The target is a ribose-phosphate pyrophosphokinase-like domain-containing protein from Rickettsia.

Target sequence: MKIIAGSNNKLLATRLAITLNIKYIEPKITYFSDSEIKLEIQEPLHNEDIIIVQSTSKPVNDSLIELFLLIDTAKKAGANKIILVMPYFGYARQDKASNQAAIQHN

Starting binder sequence: DKKRIRRKLKKVISLLKKLNKKPSEKIAEQLAEAVEDLAPEIFPGPIRAVVVGPDEEEIIKELKRAIRIIESQ

A model of the two together, with the target as the first chain:
């Protein structure tokens, strides 16, 4: 089992990978001058079960497009079963930010 | 077919917008269900579970449960 993340989700995905003792795969993302996005997975995923992490953060349309590209690319690379992880951080992010700010202001 | 997919996509987008404005465990559960309902229409076959969680600890808990279920199949 391996884990892949959208562009803004690398930190969470790498922490999940460590906790679950699985490999994180860095996708290659290419931006073209006409605002097209190409997403590549640079290793085969034949019969691998894959975790895809994509947040619901703004903008919603861009997050959804990137999610569909991740799913489509993983499927084309040979992925077997896919688990989608869609984090949202409203209450939890507020609490963690407050705690971090208090600690950092020694 | 296309009308059904468009309706399911609009529901997912609506739930995403609501969740981005205000965190809600109920809306997060509805989003997970809506994505599980939409995903086979667009990507037949591979998607087996959707975890929509409020933070890393809750995501780990639900993800471990989803992994156990998938591995038991």
């Amino acid at each position: 089992m391996k884990i892949i993340a959208g562009s803004n989700n690398k930190l969470l995905a790498t922490r999940l990978a460590i906790t679950l003792n699985i490999k994180y795969i860095e996708p290659k993302i290419t931006y073209f001058s006409d605002s097209e996005i190409k997403l590549e997975i640079q290793e085969p995923l034949h019969n691998e079960d894959i975790i895809i992490v994509q947040s619901t953060s703004k903008p919603v349309n861009d997050s959804l497009i990137e999610l569909f590209l991740l799913i489509d690319t993983a499927k084309k690379a040979g992925a077997n079963k896919i688990i989608l992880v869609m984090p949202y951080f409203g209450y939890a992010r507020q609490d963690k930010a407050s705690n971090q700010a208090a600690i950092q202001h020694n | 077919d296309k009308k059904r997919i468009r309706r399911k996509l609009k529901k997912v987008i609506s739930l995403l917008k609501k969740l981005n404005k205000k965190p809600s465990e109920k809306i997060a559960e509805q989003l997970a269900e809506a994505v599980e309902d939409l995903a086979p229409e667009i990507f037949p076959g591979p998607i087996r579970a959707v975890v929509v969680g409020p933070d890393e600890e809750e995501i780990i808990k639900e993800l471990k449960r989803a992994i156990r279920i998938i591995e038991s199949q």

All structures here, and all judgments of whether a mutation strengthens, weakens or maintains binding, are computed rather than measured.

## Design 1: L9V, A28R, E56D

The mutations L9V, A28R and E56D, one in each binder helix, have a negative predicted effect. Val9 loses leucine's contact with target Phe68, while Arg28 still meets target Tyr88. Asp56 keeps the salt bridge to target Arg15 and adds one to Arg93, but no longer rests against Leu12 and Arg15. The binder shifts, and the lost packing may outweigh the added charge pairing. The starting design is kept.

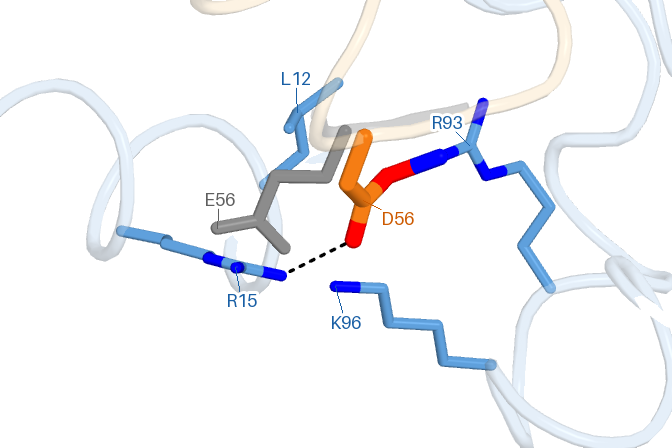
E56D beside target Leu12, Arg15 and Arg93, with the old side chain gray, the new one orange and target residues blue. Throughout, dashed lines are the polar contacts of just the one model drawn; a bond that most other predictions lack is treated as absent in the text.

## Design 2: A28F, L31A

Combining A28F and L31A in helix 2 is computed to be unfavorable. Ala28 lies against target Tyr88, whereas the bulkier phenylalanine meets Arg93 instead. Ala31 gives up leucine's marginal contact with target Met86. Either change could be responsible, and neither is retained.

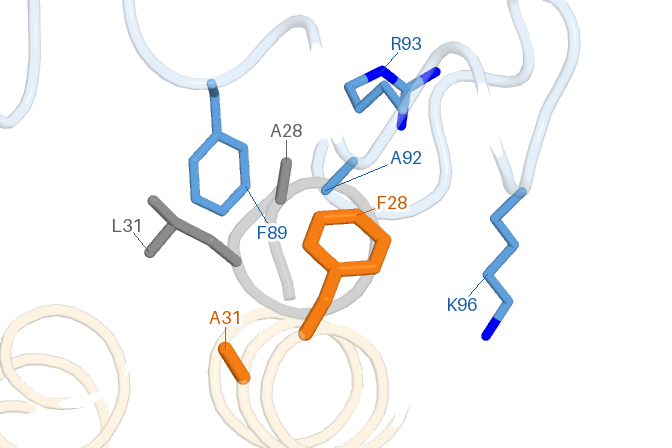
A28F and L31A near target Phe89, Ala92 and Arg93, with the old binder laid onto the new pose.

## Design 3: K17E, L19I, I47V

With K17E and L19I in helix 1 and I47V in the binder's strand, the predicted effect is strongly positive. The mutated residues keep their target partners: Glu17 grazes Val60, Ile19 meets Tyr88, and Val47 sits among Ile71, Ile82 and Leu84. The binder moves, however, bringing its Val12 against target Leu64 and its Ala66 against target Ile83. Better overall seating may explain the gain, though no single mutation can be credited. All three are carried forward.

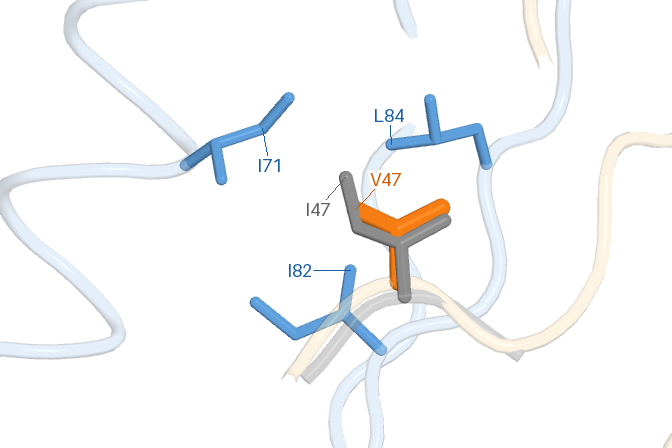
I47V among target Ile71, Ile82 and Leu84.

## Design 4: N20P, I59V

N20P in helix 1 and I59V in helix 3 are computed to be highly unfavorable relative to the best design so far. Proline removes the asparagine's hydrogen bonds to target Thr56 and may distort the helix. Ile59 fits against target Leu16, Val85 and Pro87, but the shorter valine only skims Val85 and Asn99. The binder shifts and helix 1 loses further contacts, suggesting that both helices are less well anchored.

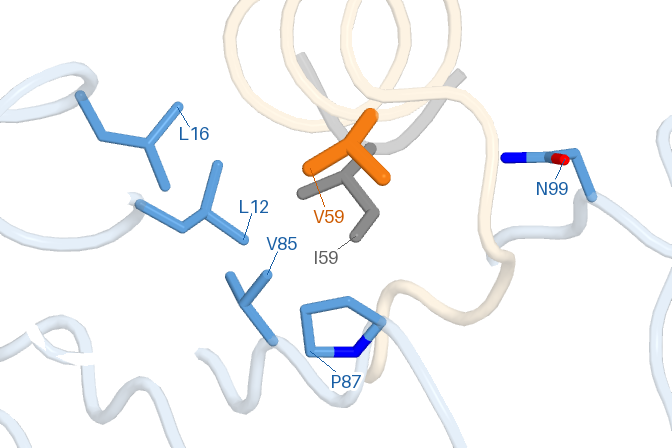
I59V near target Leu16, Val85, Pro87 and Asn99.

## Design 5: F43Y, V47I, R48E

The loop mutation F43Y, with V47I and R48E in the strand, has a large negative predicted effect. Tyr43 retains the ring's contacts and adds a hydrogen bond to the backbone of target Phe68. Ile47 keeps the same neighbors, and Glu48 removes a positive charge close to target Lys81. These apparently benign changes do not explain the result, although binder Leu63 and Ala66 also lose contact with target Ile83.

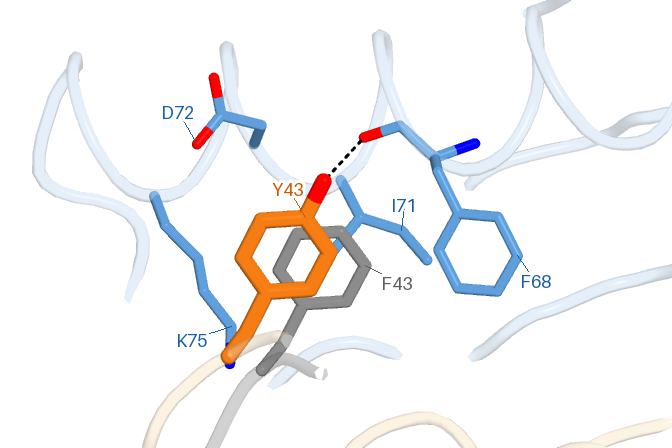
F43Y beside target Phe68, Ile71, Asp72 and Lys75.

## Design 6: L16M, R48E, V52K

Introducing L16M in helix 1 with R48E and V52K in the strand is computed to be very unfavorable. Met16 preserves leucine's contacts, and Glu48 still bonds to the backbone of target Ile82. Lys52 keeps target Tyr88 but loses Met86, and binder Pro46 loses its backbone bond to Ile82. Lysine may be ill suited to this nonpolar surface, but R48E, shared with design 5, is also suspect.

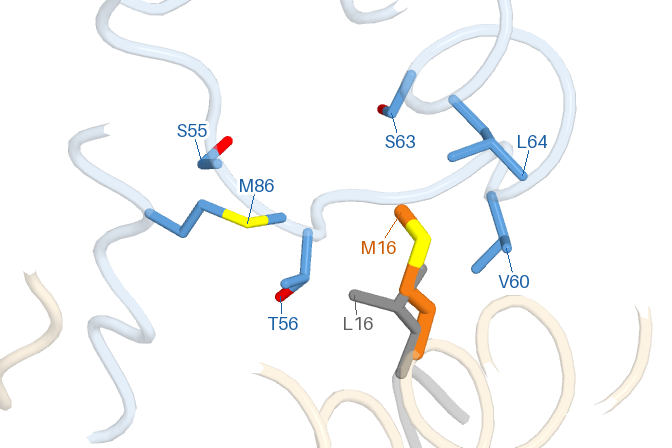
L16M near target Thr56, Val60, Leu64 and Met86.

## Design 7: P46Q, G53P

For P46Q and G53P, in the loops flanking the strand, the predicted effect is positive. Gln46 keeps the backbone bond to target Ile82 and now leans on Lys81. Pro53 rests against target Tyr88, giving up glycine's backbone bonds to Met86 and Tyr88.

Binder Val52 now makes those bonds, in a pairing that also joins binder Val50 to target Leu84 and Met86, and binder Arg48 to target Ile82 and Leu84. Proline is rigid and lacks an amide hydrogen, so it may encourage this register, but its contribution cannot be separated from that of Gln46. Both mutations join the best design so far.

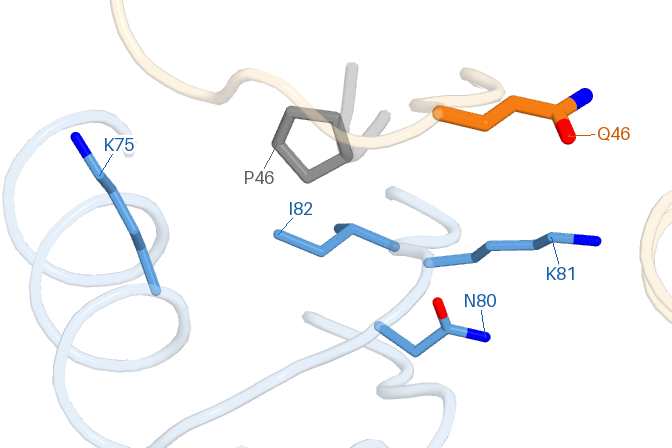
P46Q beside target Lys75, Lys81 and Ile82.

## Design 8: L16M, V52A

L16M and V52A together are computed to be about neutral. In helix 1, methionine covers target Thr56, Val60 and Leu64 as leucine does. In the strand, Ala52 preserves the backbone bonds to target Met86 and Tyr88, suggesting that this position now works mainly through its main chain. Neither mutation is adopted.

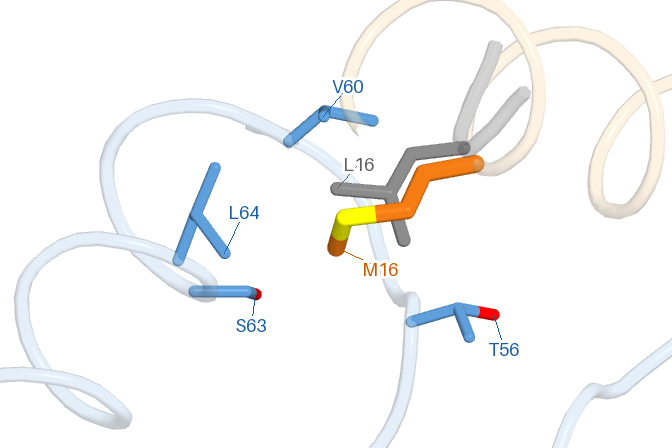
L16M among target Thr56, Val60, Ser63 and Leu64.

## Design 9: R48K, I60L

The predicted effect of R48K in the strand and I60L in helix 3 is negligible. Lys48 conserves both the positive charge and the backbone bonds to target Ile82 and Leu84. Leu60 keeps target Leu16 and Thr19 and also reaches Leu20, while binder Glu56 loses some contact with target Arg15. These conservative exchanges seem tolerated, and the best design so far is unchanged.

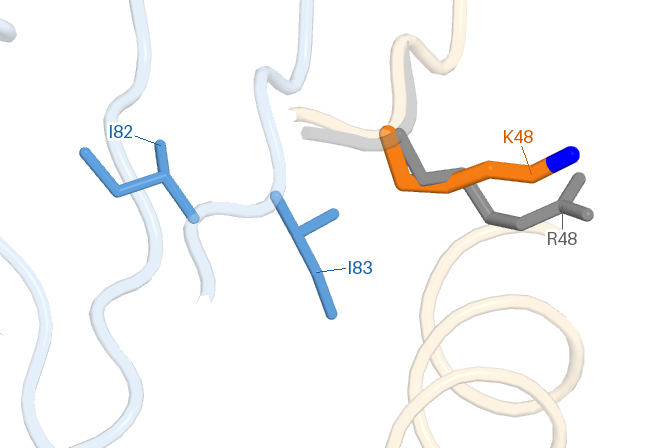
R48K alongside target Ile82 and Ile83.

## Design 10: V12A, I42V, V52A

Shortening three side chains through V12A, I42V and V52A is computed to be strongly unfavorable. Ala12 in helix 1 no longer reaches target Leu64, and Val42 in helix 2 loses target Phe68 and Ile71. Ala52 retains its backbone bonds. Because V52A is tolerated in design 8, the likelier cause is the loss of hydrophobic cover over the target helix.

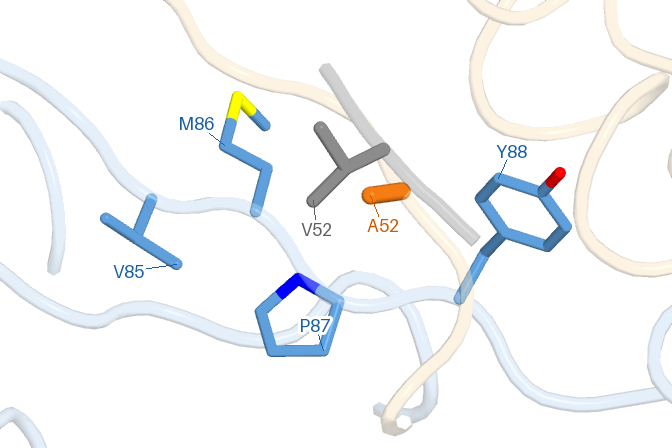
V52A near target Val85, Met86, Pro87 and Tyr88.

## Design 11: R48K, P54V

When R48K is paired with the loop mutation P54V, the predicted effect is negative. Pro54 touches both Tyr88 and Phe89 of the target, whereas valine keeps only Tyr88. Lys48 now meets target Lys81 and lacks the backbone bond to Leu84. Since R48K is tolerated in design 9, losing the proline, which may hold the loop against the aromatic rings, is the more plausible cause.

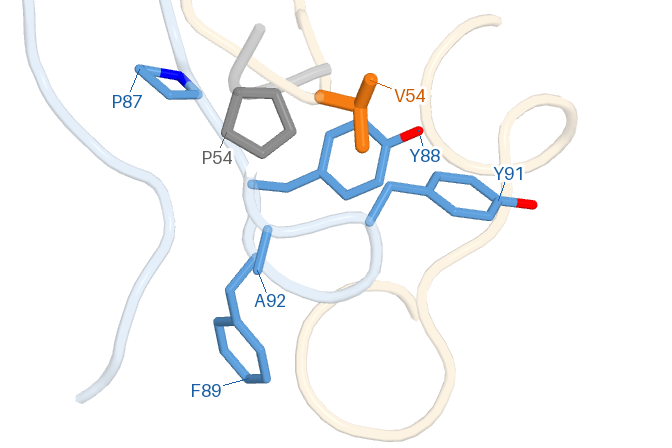
P54V beside target Pro87, Tyr88 and Phe89.

## Design 12: V35D, Q73K

V35D in helix 2 and Q73K at the C terminus have a strongly negative predicted effect. The variant cannot be placed reliably on the target, so its contacts are unknown. Beforehand, Val35 lies against target Met86, while Gln73 only brushes target Lys81. Burying a carboxylate in nonpolar surroundings is costly, which makes Asp35 the leading suspect.

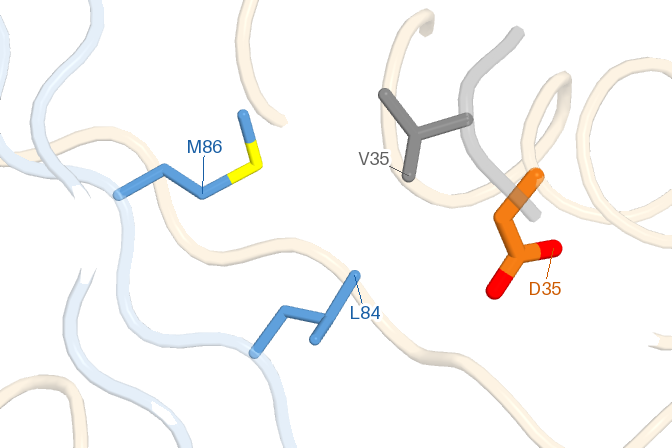
V35D near target Leu84 and Met86, with the variant laid onto the earlier design's pose.

## Design 13: V12I, E17R, I60L

V12I and E17R in helix 1, with I60L in helix 3, leave predicted binding essentially unchanged. Ile12 maintains contact with target Leu64, and Leu60 again adds target Leu20. Position 17 stays peripheral, grazing target Asn61 instead of Val60, which may be why its charge can be reversed. None of the three is carried forward.

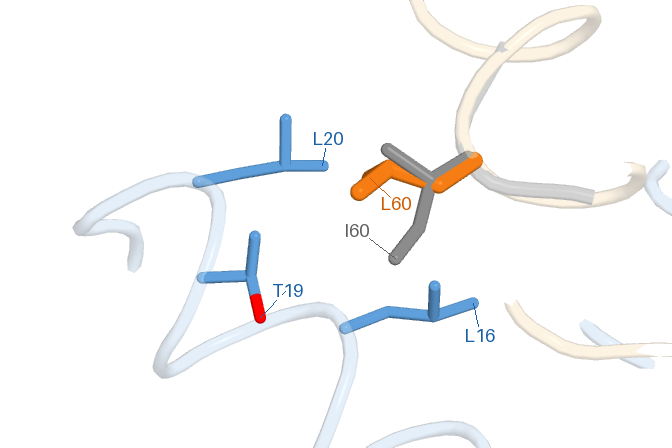
I60L beside target Leu16, Thr19 and Leu20.

## Design 14: P44A, R48A, E71H

The combination of P44A, R48A and E71H is computed to be unfavorable. In the loop, Ala44 loses proline's contact with target Lys75. In the strand, Ala48 keeps the backbone bond to target Ile82 but not to Leu84. His71 in helix 3 makes only glancing contacts, as glutamate does, so a loosened loop and strand seem the likelier explanation.

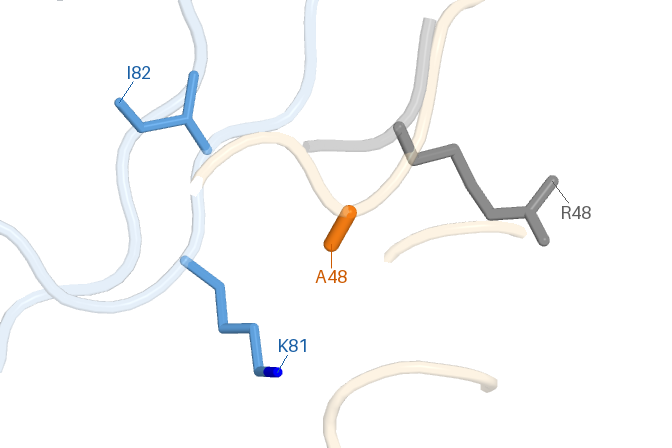
R48A next to target Lys81 and Ile82.

## Design 15: R48F, V50Y

Placing two aromatic residues in the strand, through R48F and V50Y, has a negative predicted effect. Both keep their backbone bonds, and Phe48 gains contact with target Lys81 and Tyr50 with target Ile83. Elsewhere, binder Leu9 and Val35 lose target Leu64 and Met86, respectively. The rings may be accommodated at the expense of helix packing.

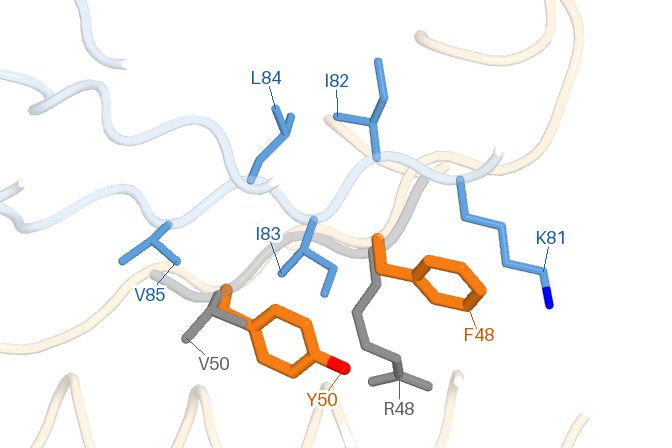
V50Y and R48F along target Lys81 through Val85.

## Design 16: F43M, E56Y

With F43M in the loop and E56Y in helix 3, the predicted effect is roughly neutral. Met43 touches only target Asp72 and Lys75, giving up phenylalanine's reach to Ile71 and Ile82. Tyr56 replaces the salt bridge to target Arg15 with packing against Leu12, Arg15 and Leu16, plus hydrogen bonds to Thr19 and the Arg15 backbone. Gains and losses may cancel, and the pair is not retained.

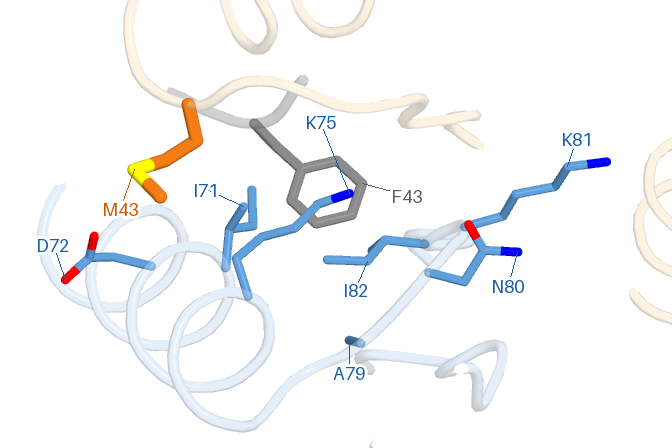
F43M near target Ile71, Asp72, Lys75 and Ile82.

## Design 17: V51L, D55L, L63I

V51L, D55L and L63I are computed to be highly unfavorable. In the strand, Leu51 keeps target Met86 but loses Tyr88. In helix 3, Ile63 retains target Leu20 and Val85 but trades Ile51 and Ile83 for Leu16. Loop position 55 makes no lasting contact with either side chain. Altered branching may spoil the fit at positions 51 and 63, even though both remain hydrophobic.

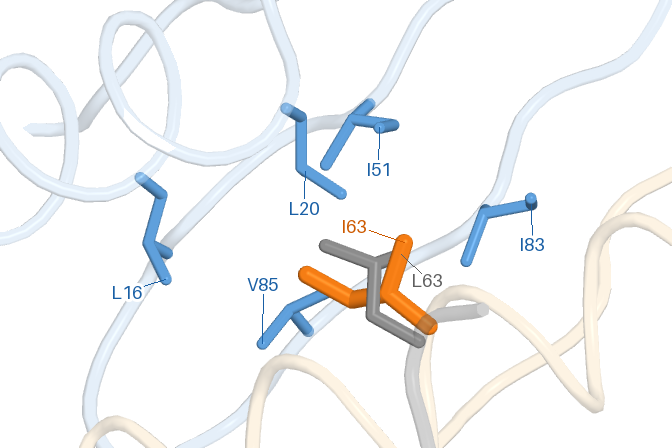
L63I among target Leu16, Leu20, Ile51, Ile83 and Val85.

## Design 18: I42L, L63F

The predicted effect of I42L in helix 2 and L63F in helix 3 is negative. Leu42 holds target Phe68 but loses Ile71, and Phe63 holds target Leu20, Ile51 and Val85 but loses Ile83. Shape again appears to matter more than hydrophobic bulk, though the two mutations cannot be disentangled.

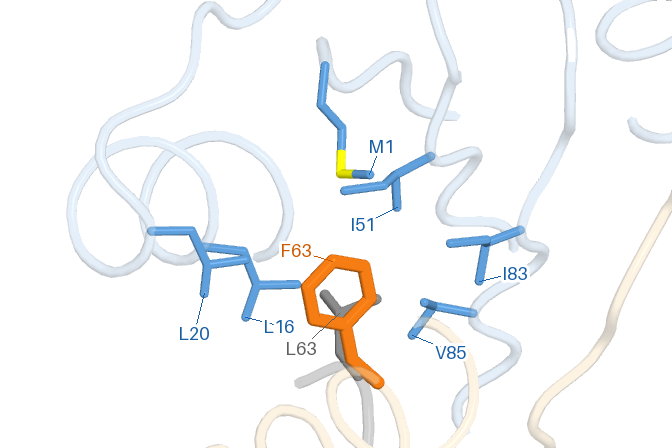
L63F near target Leu20, Ile51, Ile83 and Val85.

## Design 19: I19N, R48H, I70V

Together, I19N in helix 1, R48H in the strand and I70V in helix 3 are computed to be strongly unfavorable. Asn19 still meets target Tyr88, His48 keeps its backbone bonds, and Val70 retains target Lys81 and Ile83 while adding Asp49. These contacts leave the result unexplained, although a polar amide may suit the Tyr88 ring less well than isoleucine.

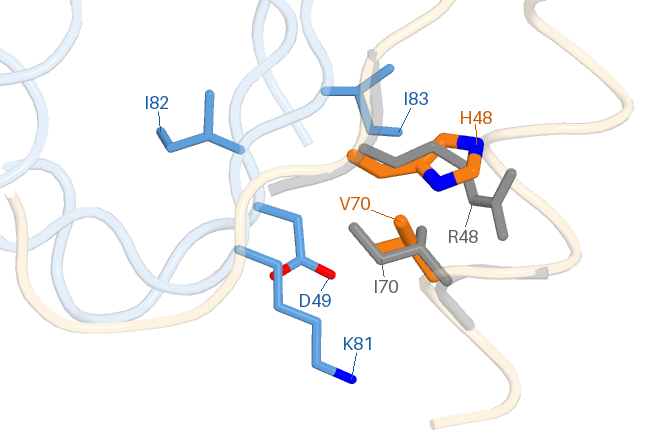
I70V and R48H near target Asp49, Lys81, Ile82 and Ile83.

## What the predictions favor

The best design overall is design 7, which carries K17E, L19I, P46Q, I47V and G53P and is predicted to bind far better than the start.

Final binder sequence: DKKRIRRKLKKVISLLEKINKKPSEKIAEQLAEAVEDLAPEIFPGQVRAVVVPPDEEEIIKELKRAIRIIESQ

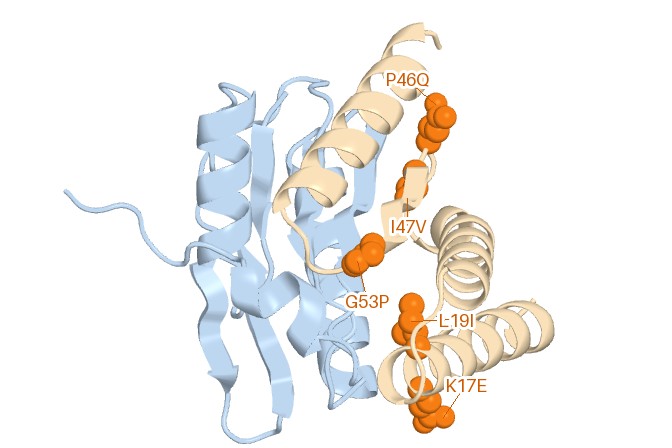
The final complex, with the target pale blue, the binder pale orange and side chains that differ from the start as orange spheres.

The predictions favor a binder strand whose positions 46, 48, 50 and 52 pair with the target backbone from Ile82 to Tyr88. Valine suits positions 47 and 50 through 52, with alanine tolerated at 52. Arginine or lysine is the safest choice at 48, although every alternative comes with other mutations. Prolines at 53 and 54 fit the target's aromatic loop at Tyr88 and Phe89.

Closely fitted hydrophobic side chains are favored on both flanks. On one, binder Leu9, Val12, Ile13, Leu16, Leu38, Ile42 and Phe43 cover the target helix bearing Leu64, Phe68 and Ile71. Nearby, binder Val35 meets target Met86, Ile19 meets Tyr88, and Asn20 bonds to Thr56. On the other, binder Ile59, Ile60 and Leu63 cover target Leu16, Leu20, Ile83 and Val85, while binder Glu56 pairs with target Arg15.

Subject to the uncertainty of combined mutations, the predictions argue against shortening positions 9, 12, 42 and 59, reshaping Leu63, or adding aromatic bulk to the strand. They also disfavor proline at 20 and polar or charged groups at 19 and 35. An added local contact is expected to help little if packing is lost elsewhere.